Reshaping a nanobody against ribosomal protein L38

A serine at the end of a helix, just ahead of a pair of prolines, lies at the centre of this site on 60S ribosomal protein L38 from leotiomyceta. The binder is a 121-residue nanobody, and both chains are numbered sequentially as shown. All structures and outcomes here are computed predictions, plausible but untested by experiment.

Target: HKPKLCSYEIPPRNQNSPSISTSTQLPPQNTAKMPREVADIKKFIEICRRKDASSARIKKNKKSNQVKFKVRCQKNLYTLILKDAEKAEKLKQSLPPSLTVTEVSKSDKKSKSS

Starting binder: EVQLVESGGRLVRTGGSLRLSCAASGFTRSIGMNGWFRQAPGKEREVVAAIDNFYGIAWHADFVKGRFTISRDNAKNTVYLQMNSLKPEDTAVYYCAARIRGGSSLEFGYWGQGTQVTVSS

In silico complex, binder last:
């Protein structure tokens, strides 16, 4: 970051761009990598339709009967959690044809058998 | 078992419009998604649009952006592709396809025989 009040030395022509006296040089935008939970099935499907969506994972939790859908996009991982198995099957079948879909078992932590 | 029959393909001028139909028969309740694909000579078959049988949400490939619209009439078990602003590049055989619910594979397993669309200058 350049503390730039001082490059003021010769602004090209001072063209009425308000030379920002550093009002807020730190826009709050530092968490672009956090997972994003999506509450609406239709919005989740729309995210899956994006060009940068590459794959989806479906994980069923036996204890809670939750089915978690995750779609990987270039910058973000979007998550939808459903507790209704019928809705989960419908959503699975509604995933767009451009997506590679993998169903993941909860014991996929079989990696613990390494 | 599901059978799919396309219709509506014909010769049209650049800028014209055309609506394709796909009539489904057999175990149509097993269909989870319908799709339209196309194949131009010497090119691989590519997906054009799809619509799911549960939420009615349509997907369209970027290359048809805003020009093509998939829709479905559940009472008639028929899927449509409305094609507007047609270009010579849209010339291809168009296929209707179906994805069956309940399987772990999300590939389209049922296909029609195709209908020819030709867009002339």
């Amino acid at each position: 970051h350049k503390p730039k009040l001082c490059s003021y030395e010769i602004p090209p022509r001072n063209q009425n761009s308000p030379s920002i006296s550093t009002s807020t040089q730190l826009p709050p935008q530092n968490t672009a990598k956090m997972p994003r939970e999506v509450a609406d099935i239709k919005k989740f499907i729309e995210i899956c339709r994006r060009k940068d969506a590459s794959s989806a994972r479906i994980k069923k939790n036996k204890k809670s009967n939750q089915v978690k859908f995750k779609v990987r996009c270039q910058k973000n991982l979007y998550t939808l959690i459903l507790k209704d198995a019928e809705k989960a099957e419908k959503l699975k079948q509604s995933l767009p044809p451009s997506l590679t879909v993998t169903e993941v078992s909860k014991s996929d932590k079989k990696s613990k058998s390494s | 078992e599901v059978q799919l029959v396309e219709s509506g393909g014909r010769l049209v001028r650049t800028g014209g419009s055309l609506r394709l139909s796909c009539a489904a028969s057999g175990f149509t309740r097993s269909i989870g998604m319908n799709g339209w694909f196309r194949q131009a000579p010497g090119k691989e078959r590519e997906v054009v649009a799809a619509i799911d049988n549960f939420y009615g949400i349509a997907w369209h490939a970027d290359f048809v952006k805003g020009r093509f619209t998939i829709s479905r009439d559940n009472a008639k078990n028929t899927v449509y592709l409305q094609m507007n602003s047609l270009k010579p590049e849209d010339t291809a055989v168009y296929y209707c396809a179906a994805r069956i619910r309940g399987g772990s594979s999300l590939e389209f397993g049922y296909w029609g025989q195709g209908t020819q669309v030709t867009v002339s200058s």

That serine, target Ser94, meets binder Met33 in CDR1 and Asp52 and Tyr55 in CDR2. From CDR3, Arg99 hydrogen-bonds to the target backbone on either side of it. Each candidate is built from the best design so far, called the reference, and compared with it. Replacements come in groups, so explanations for individual ones are inferences.

1. The A58G, R101E, F108E candidate is predicted to bind far more weakly than the reference, the starting binder. It yields no reliable pose. Binder Phe108 had rested against target Pro97 and Arg101 against target Gln93; a charged glutamate is probably a poor partner for the nonpolar proline ring.

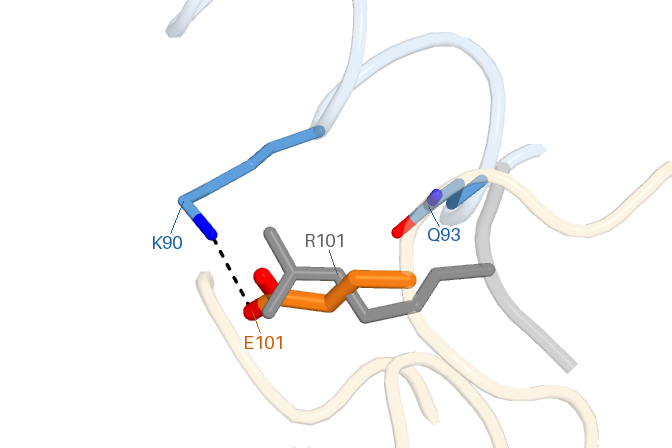
R101E, with the old side chain gray, the new one orange, and target Lys90 and Gln93 blue. Dashes in these pictures mark polar contacts in a single prediction; the text follows the consensus of the predictions, so the two can differ.

2. With F54R, I100T, R101Q and L106H, predicted binding comes out far weaker, and the pose is uncertain. In the reference, Phe54 lies against target Lys90 and Gln93, and Leu106 against target Lys92 and Val101. Lysines have greasy stems and positive tips, so they may suit these hydrophobic residues better than arginine or histidine.

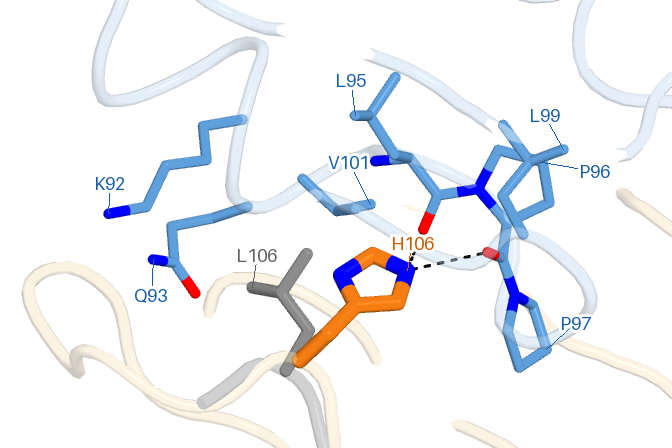
L106H near target Lys92, Gln93, Pro97 and Val101.

3. The D52S, R101L, S104Y candidate is judged a better binder by the prediction. Binder Ser52 keeps the hydrogen bond to target Ser94, while Tyr104 makes no lasting contact. Leu101 reaches target Glu89 and Lys90 as well as Gln93, plausibly covering more of the helix. All three replacements enter the reference.

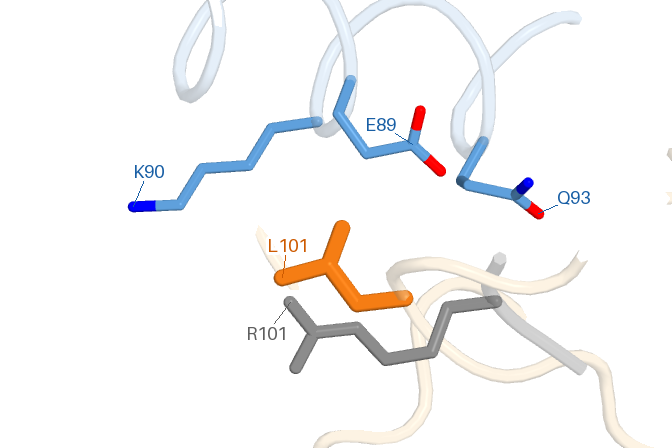
R101L beside target Glu89, Lys90 and Gln93.

4. Against the reference, the M33Y, F54Q, W59V, L101K candidate loses heavily on predicted affinity. No dependable pose emerges. Valine is probably too small to cover target Pro96, Pro97 and Ser98 as binder Trp59 does, and Lys101 may be repelled by target Lys90.

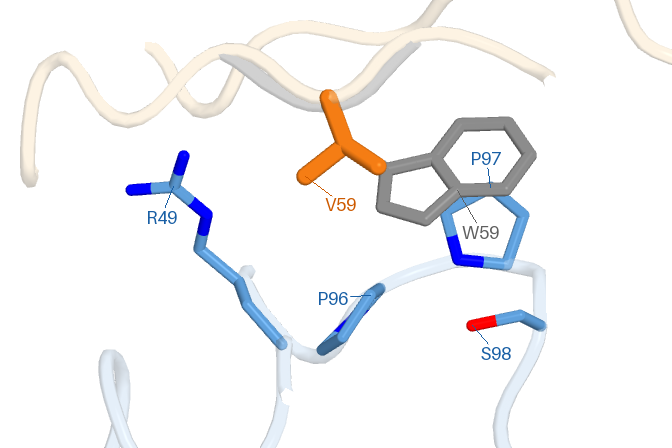
W59V laid onto the earlier pose, with target Arg49, Pro96, Pro97 and Ser98.

5. For this target, A50S with G102V is computed to be strongly unfavorable. Binder Ala50 had touched target Pro97, and the Gly102 backbone had bonded to target Glu89. A hydroxyl against proline or a branched residue in the loop could be costly, but without a trustworthy pose the cause stays open.

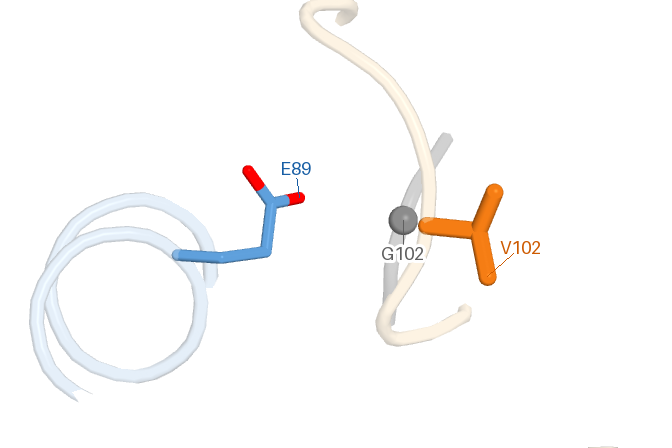
G102V laid onto the earlier pose, with target Glu89.

6. Introducing Y55D, R99N and S105E is expected to lower binding sharply, and the model cannot settle on a complex. The binder gives up the Tyr55 ring that covers target Ile41 and Ile45. Its Asn99 is also probably too short to reach the backbone of target Gln93 and Leu95.

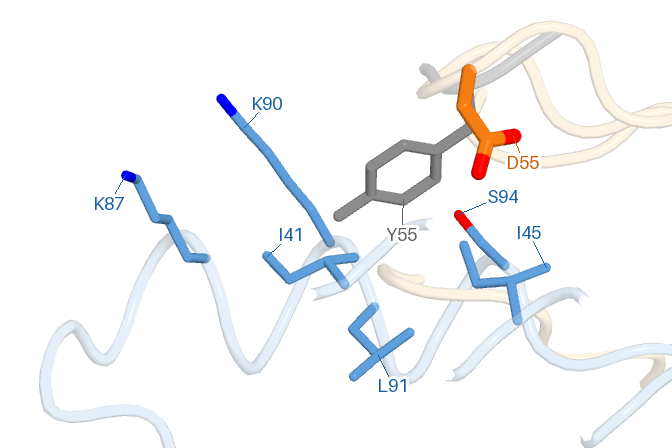
Y55D laid onto the earlier pose, with target Ile41, Ile45, Lys90 and Ser94.

7. The Y55V, I57S, G103N candidate is predicted to show weaker binding than the reference. Binder Val55 keeps target Ile45 but loses Ile41, Lys90 and Ser94, and binder Ser57 only grazes target Ile45 and Arg49. A new backbone hydrogen bond from Asn103 to target Gln93 apparently cannot offset the thinner packing.

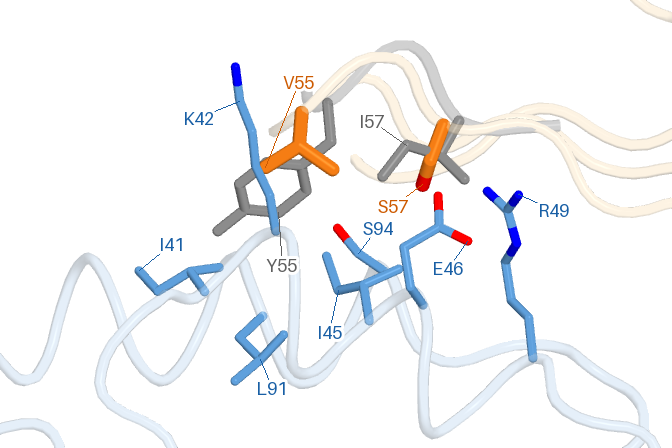
Y55V and I57S facing target Ile41, Ile45, Arg49 and Ser94.

8. With G32S, M33N and F54D, modelled binding comes out much weaker, with no convincing pose. Binder Met33 had leaned on target Ser94 and Phe54 on target Lys90. Aspartate might seem a natural partner for that lysine, but nonpolar cover may matter more here.

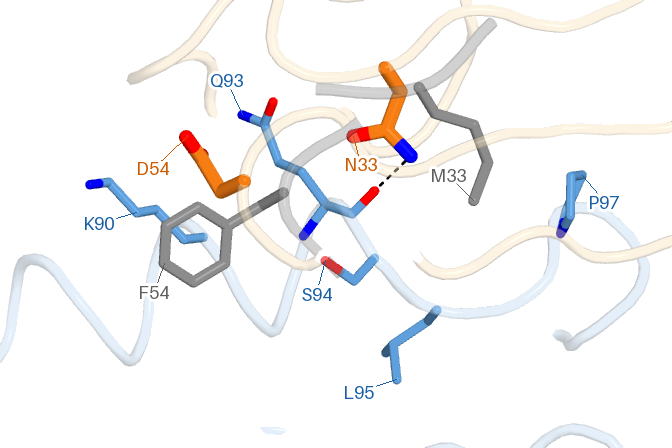
M33N and F54D near target Lys90, Gln93 and Ser94.

9. The Y55P, S105Y, L106K candidate is judged far worse in predicted binding, and its placement is unresolved. Proline removes the binder's aromatic ring from target Ile41 and Ile45 and may distort CDR2. Binder Lys106 would bring positive charge beside target Lys92.

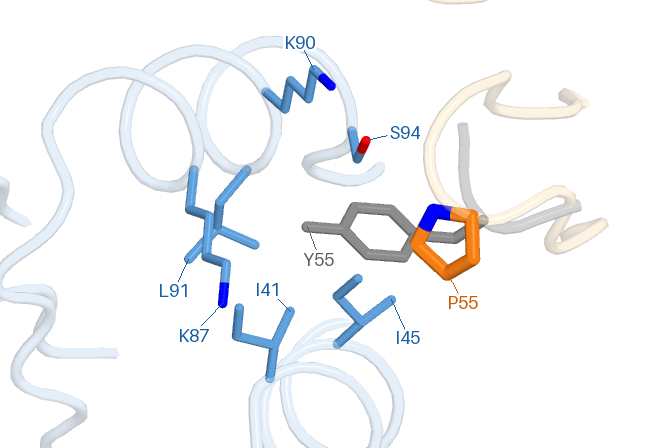
Y55P opposite target Ile41, Ile45, Lys90 and Leu91.

10. Against the reference, the G32A, Y55F, I57T candidate wins on predicted affinity. Binder Phe55 keeps the tyrosine's contacts and adds target Leu91, suggesting that this hydrophobic patch has no need of a hydroxyl. Ala32 settles against target Gln93. Some packing is lost: Thr57 leaves target Arg49, Leu101 leaves target Gln93, and Ser52 holds target Ser94 only by its hydrogen bond. All three replacements carry forward.

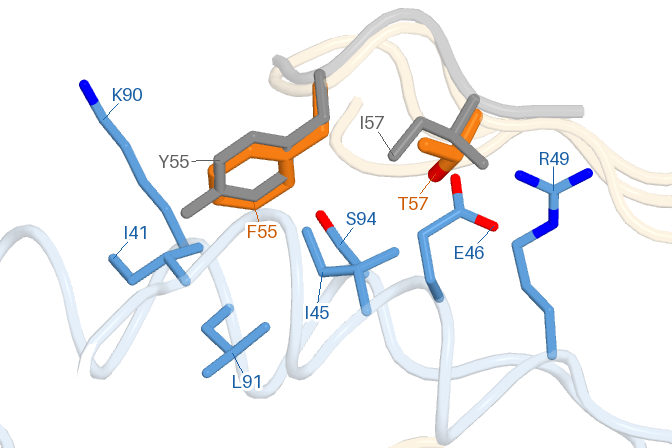
Y55F and I57T with target Ile41, Ile45, Arg49 and Leu91.

11. The combination of S52K, R99K and L101S is predicted to be highly unfavorable, and gives no credible pose. Lysine may be too long where binder Ser52 bonds to target Ser94. At binder position 99 it keeps the charge but lacks arginine's forked head, which probably helps bridge target Gln93 and Leu95.

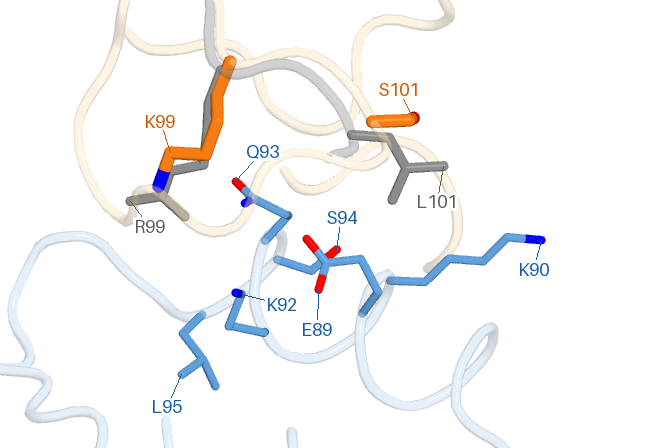
R99K and L101S laid onto the earlier pose, with target Glu89, Lys90, Gln93 and Leu95.

12. Introducing F55V, T57Y, R99L and G103N is expected to lower binding greatly. Leucine cannot make the side-chain hydrogen bonds of binder Arg99, and valine offers the target's hydrophobic patch less surface than Phe55. With no reliable pose, the roles of the other two replacements cannot be read.

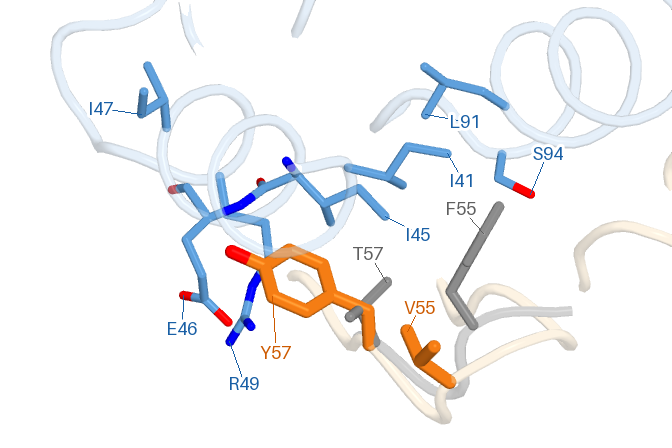
F55V and T57Y laid onto the earlier pose, with target Ile41, Ile45, Arg49 and Ser94.

13. The G102Y, L106T candidate is predicted to show stronger binding than the reference. Binder Tyr102 retains the backbone bond to target Glu89 and now also lies against it, so glycine is not required here. Thr106 keeps target Lys92 while giving up Gln93 and Val101, and binder Ser105 gains a backbone bond to target Gln93. Both replacements are kept.

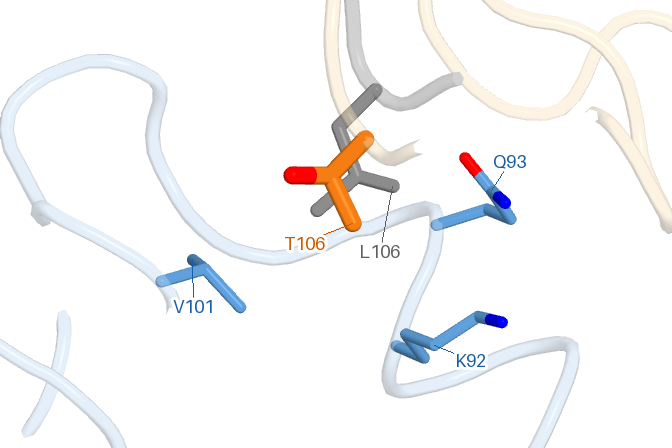
L106T beside target Lys92, Gln93 and Val101.

14. With S52I and S105P, computed binding comes out far weaker. Binder Ile52 still touches target Ser94 but loses the hydrogen bond, and Pro105 trades the bond to target Gln93 for contact with Lys92. The nanobody shifts, drawing its Val47 and Ala50 off target Pro97 and its Thr57 off target Ile45. Those bonds may help hold the alignment.

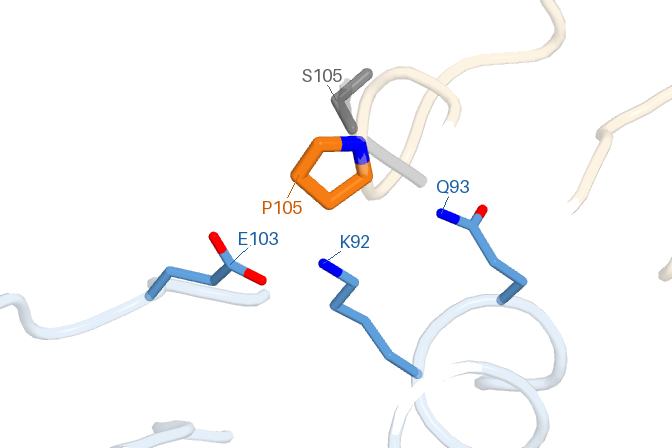
S105P, with the old binder laid onto the new pose, near target Lys92, Gln93 and Glu103.

15. The N53I, T57Y, I100V, G103S candidate is judged better in predicted binding. Where threonine met only target Ile45, binder Tyr57 also reaches target Arg49, Ser94 and Pro96 and hydrogen-bonds to the Ser94 backbone. The other new residues make little or no contact, so Tyr57 is the likeliest contributor, and the replacements that accompany it in candidate 12 probably explain the loss there. All four replacements join the reference.

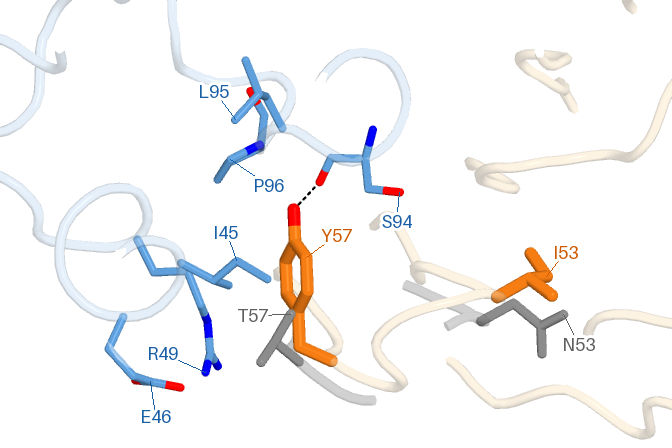
T57Y and N53I with target Ile45, Arg49, Ser94 and Pro96.

16. Against the reference, the Y57W, F108V, Y110N candidate loses badly on predicted affinity. Binder Trp57 keeps the hydrogen bond and adds target Leu95 and Pro97, yet the pose moves and Ser105 loses its bond to target Gln93. The contacts do not fully explain this. Binder Phe108 only brushed the target and Tyr110 had no steady contact, but their rings may support CDR3.

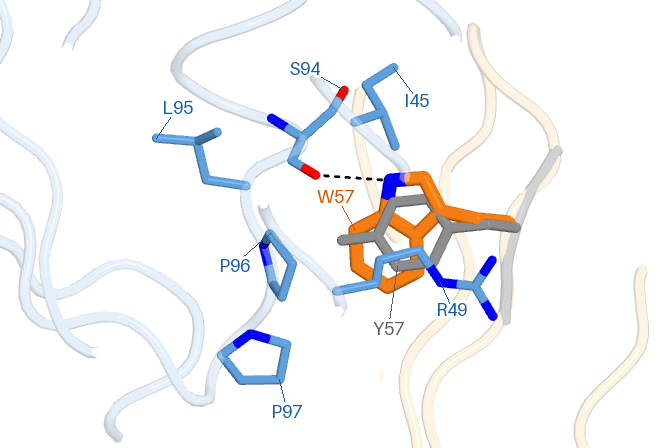
Y57W, with the old binder laid onto the new pose, near target Ile45, Arg49, Ser94 and Pro97.

The best design overall is candidate 15, which includes the replacements of candidates 3, 10 and 13, except that Tyr57 succeeds Thr57. It is predicted to bind far better than the start, with a confidently modelled interface.

Final binder: EVQLVESGGRLVRTGGSLRLSCAASGFTRSIAMNGWFRQAPGKEREVVAAISIFFGYAWHADFVKGRFTISRDNAKNTVYLQMNSLKPEDTAVYYCAARVLYSYSTEFGYWGQGTQVTVSS

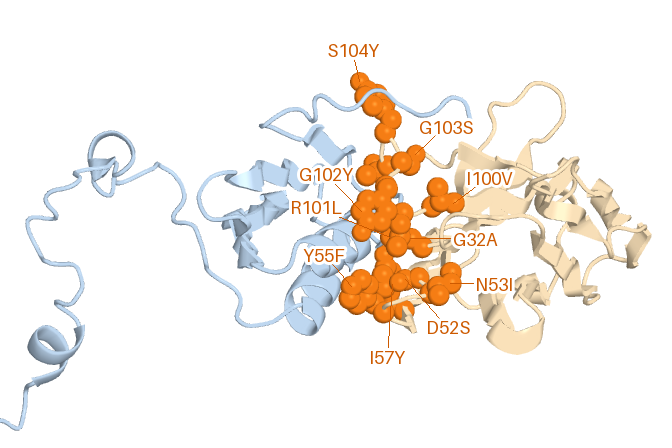
The final complex, with the target pale blue, the binder pale orange and side chains that differ from the start as orange spheres.

The predictions favor a binder with an aromatic CDR2: Phe54 against target Lys90, Phe55 on the target's Ile41, Ile45 and Leu91 patch, Tyr57 reaching the backbone of target Ser94, and Trp59 over the target's proline pair. They also favor a small hydrogen-bonding residue at binder position 52 and methionine at 33, both facing target Ser94, with compact nonpolar residues at binder positions 47 and 50 against target Pro97.

In CDR3, they favor Arg99 for gripping the target backbone, Leu101 and Tyr102 for covering the helix around target Glu89, and a backbone at binder position 105 that can bond to target Gln93. They disfavor candidates that replace Arg99, make the CDR2 aromatics small or charged, put bulk at binder position 52, or bring proline into the contact loops, although each of these changes appears only alongside others.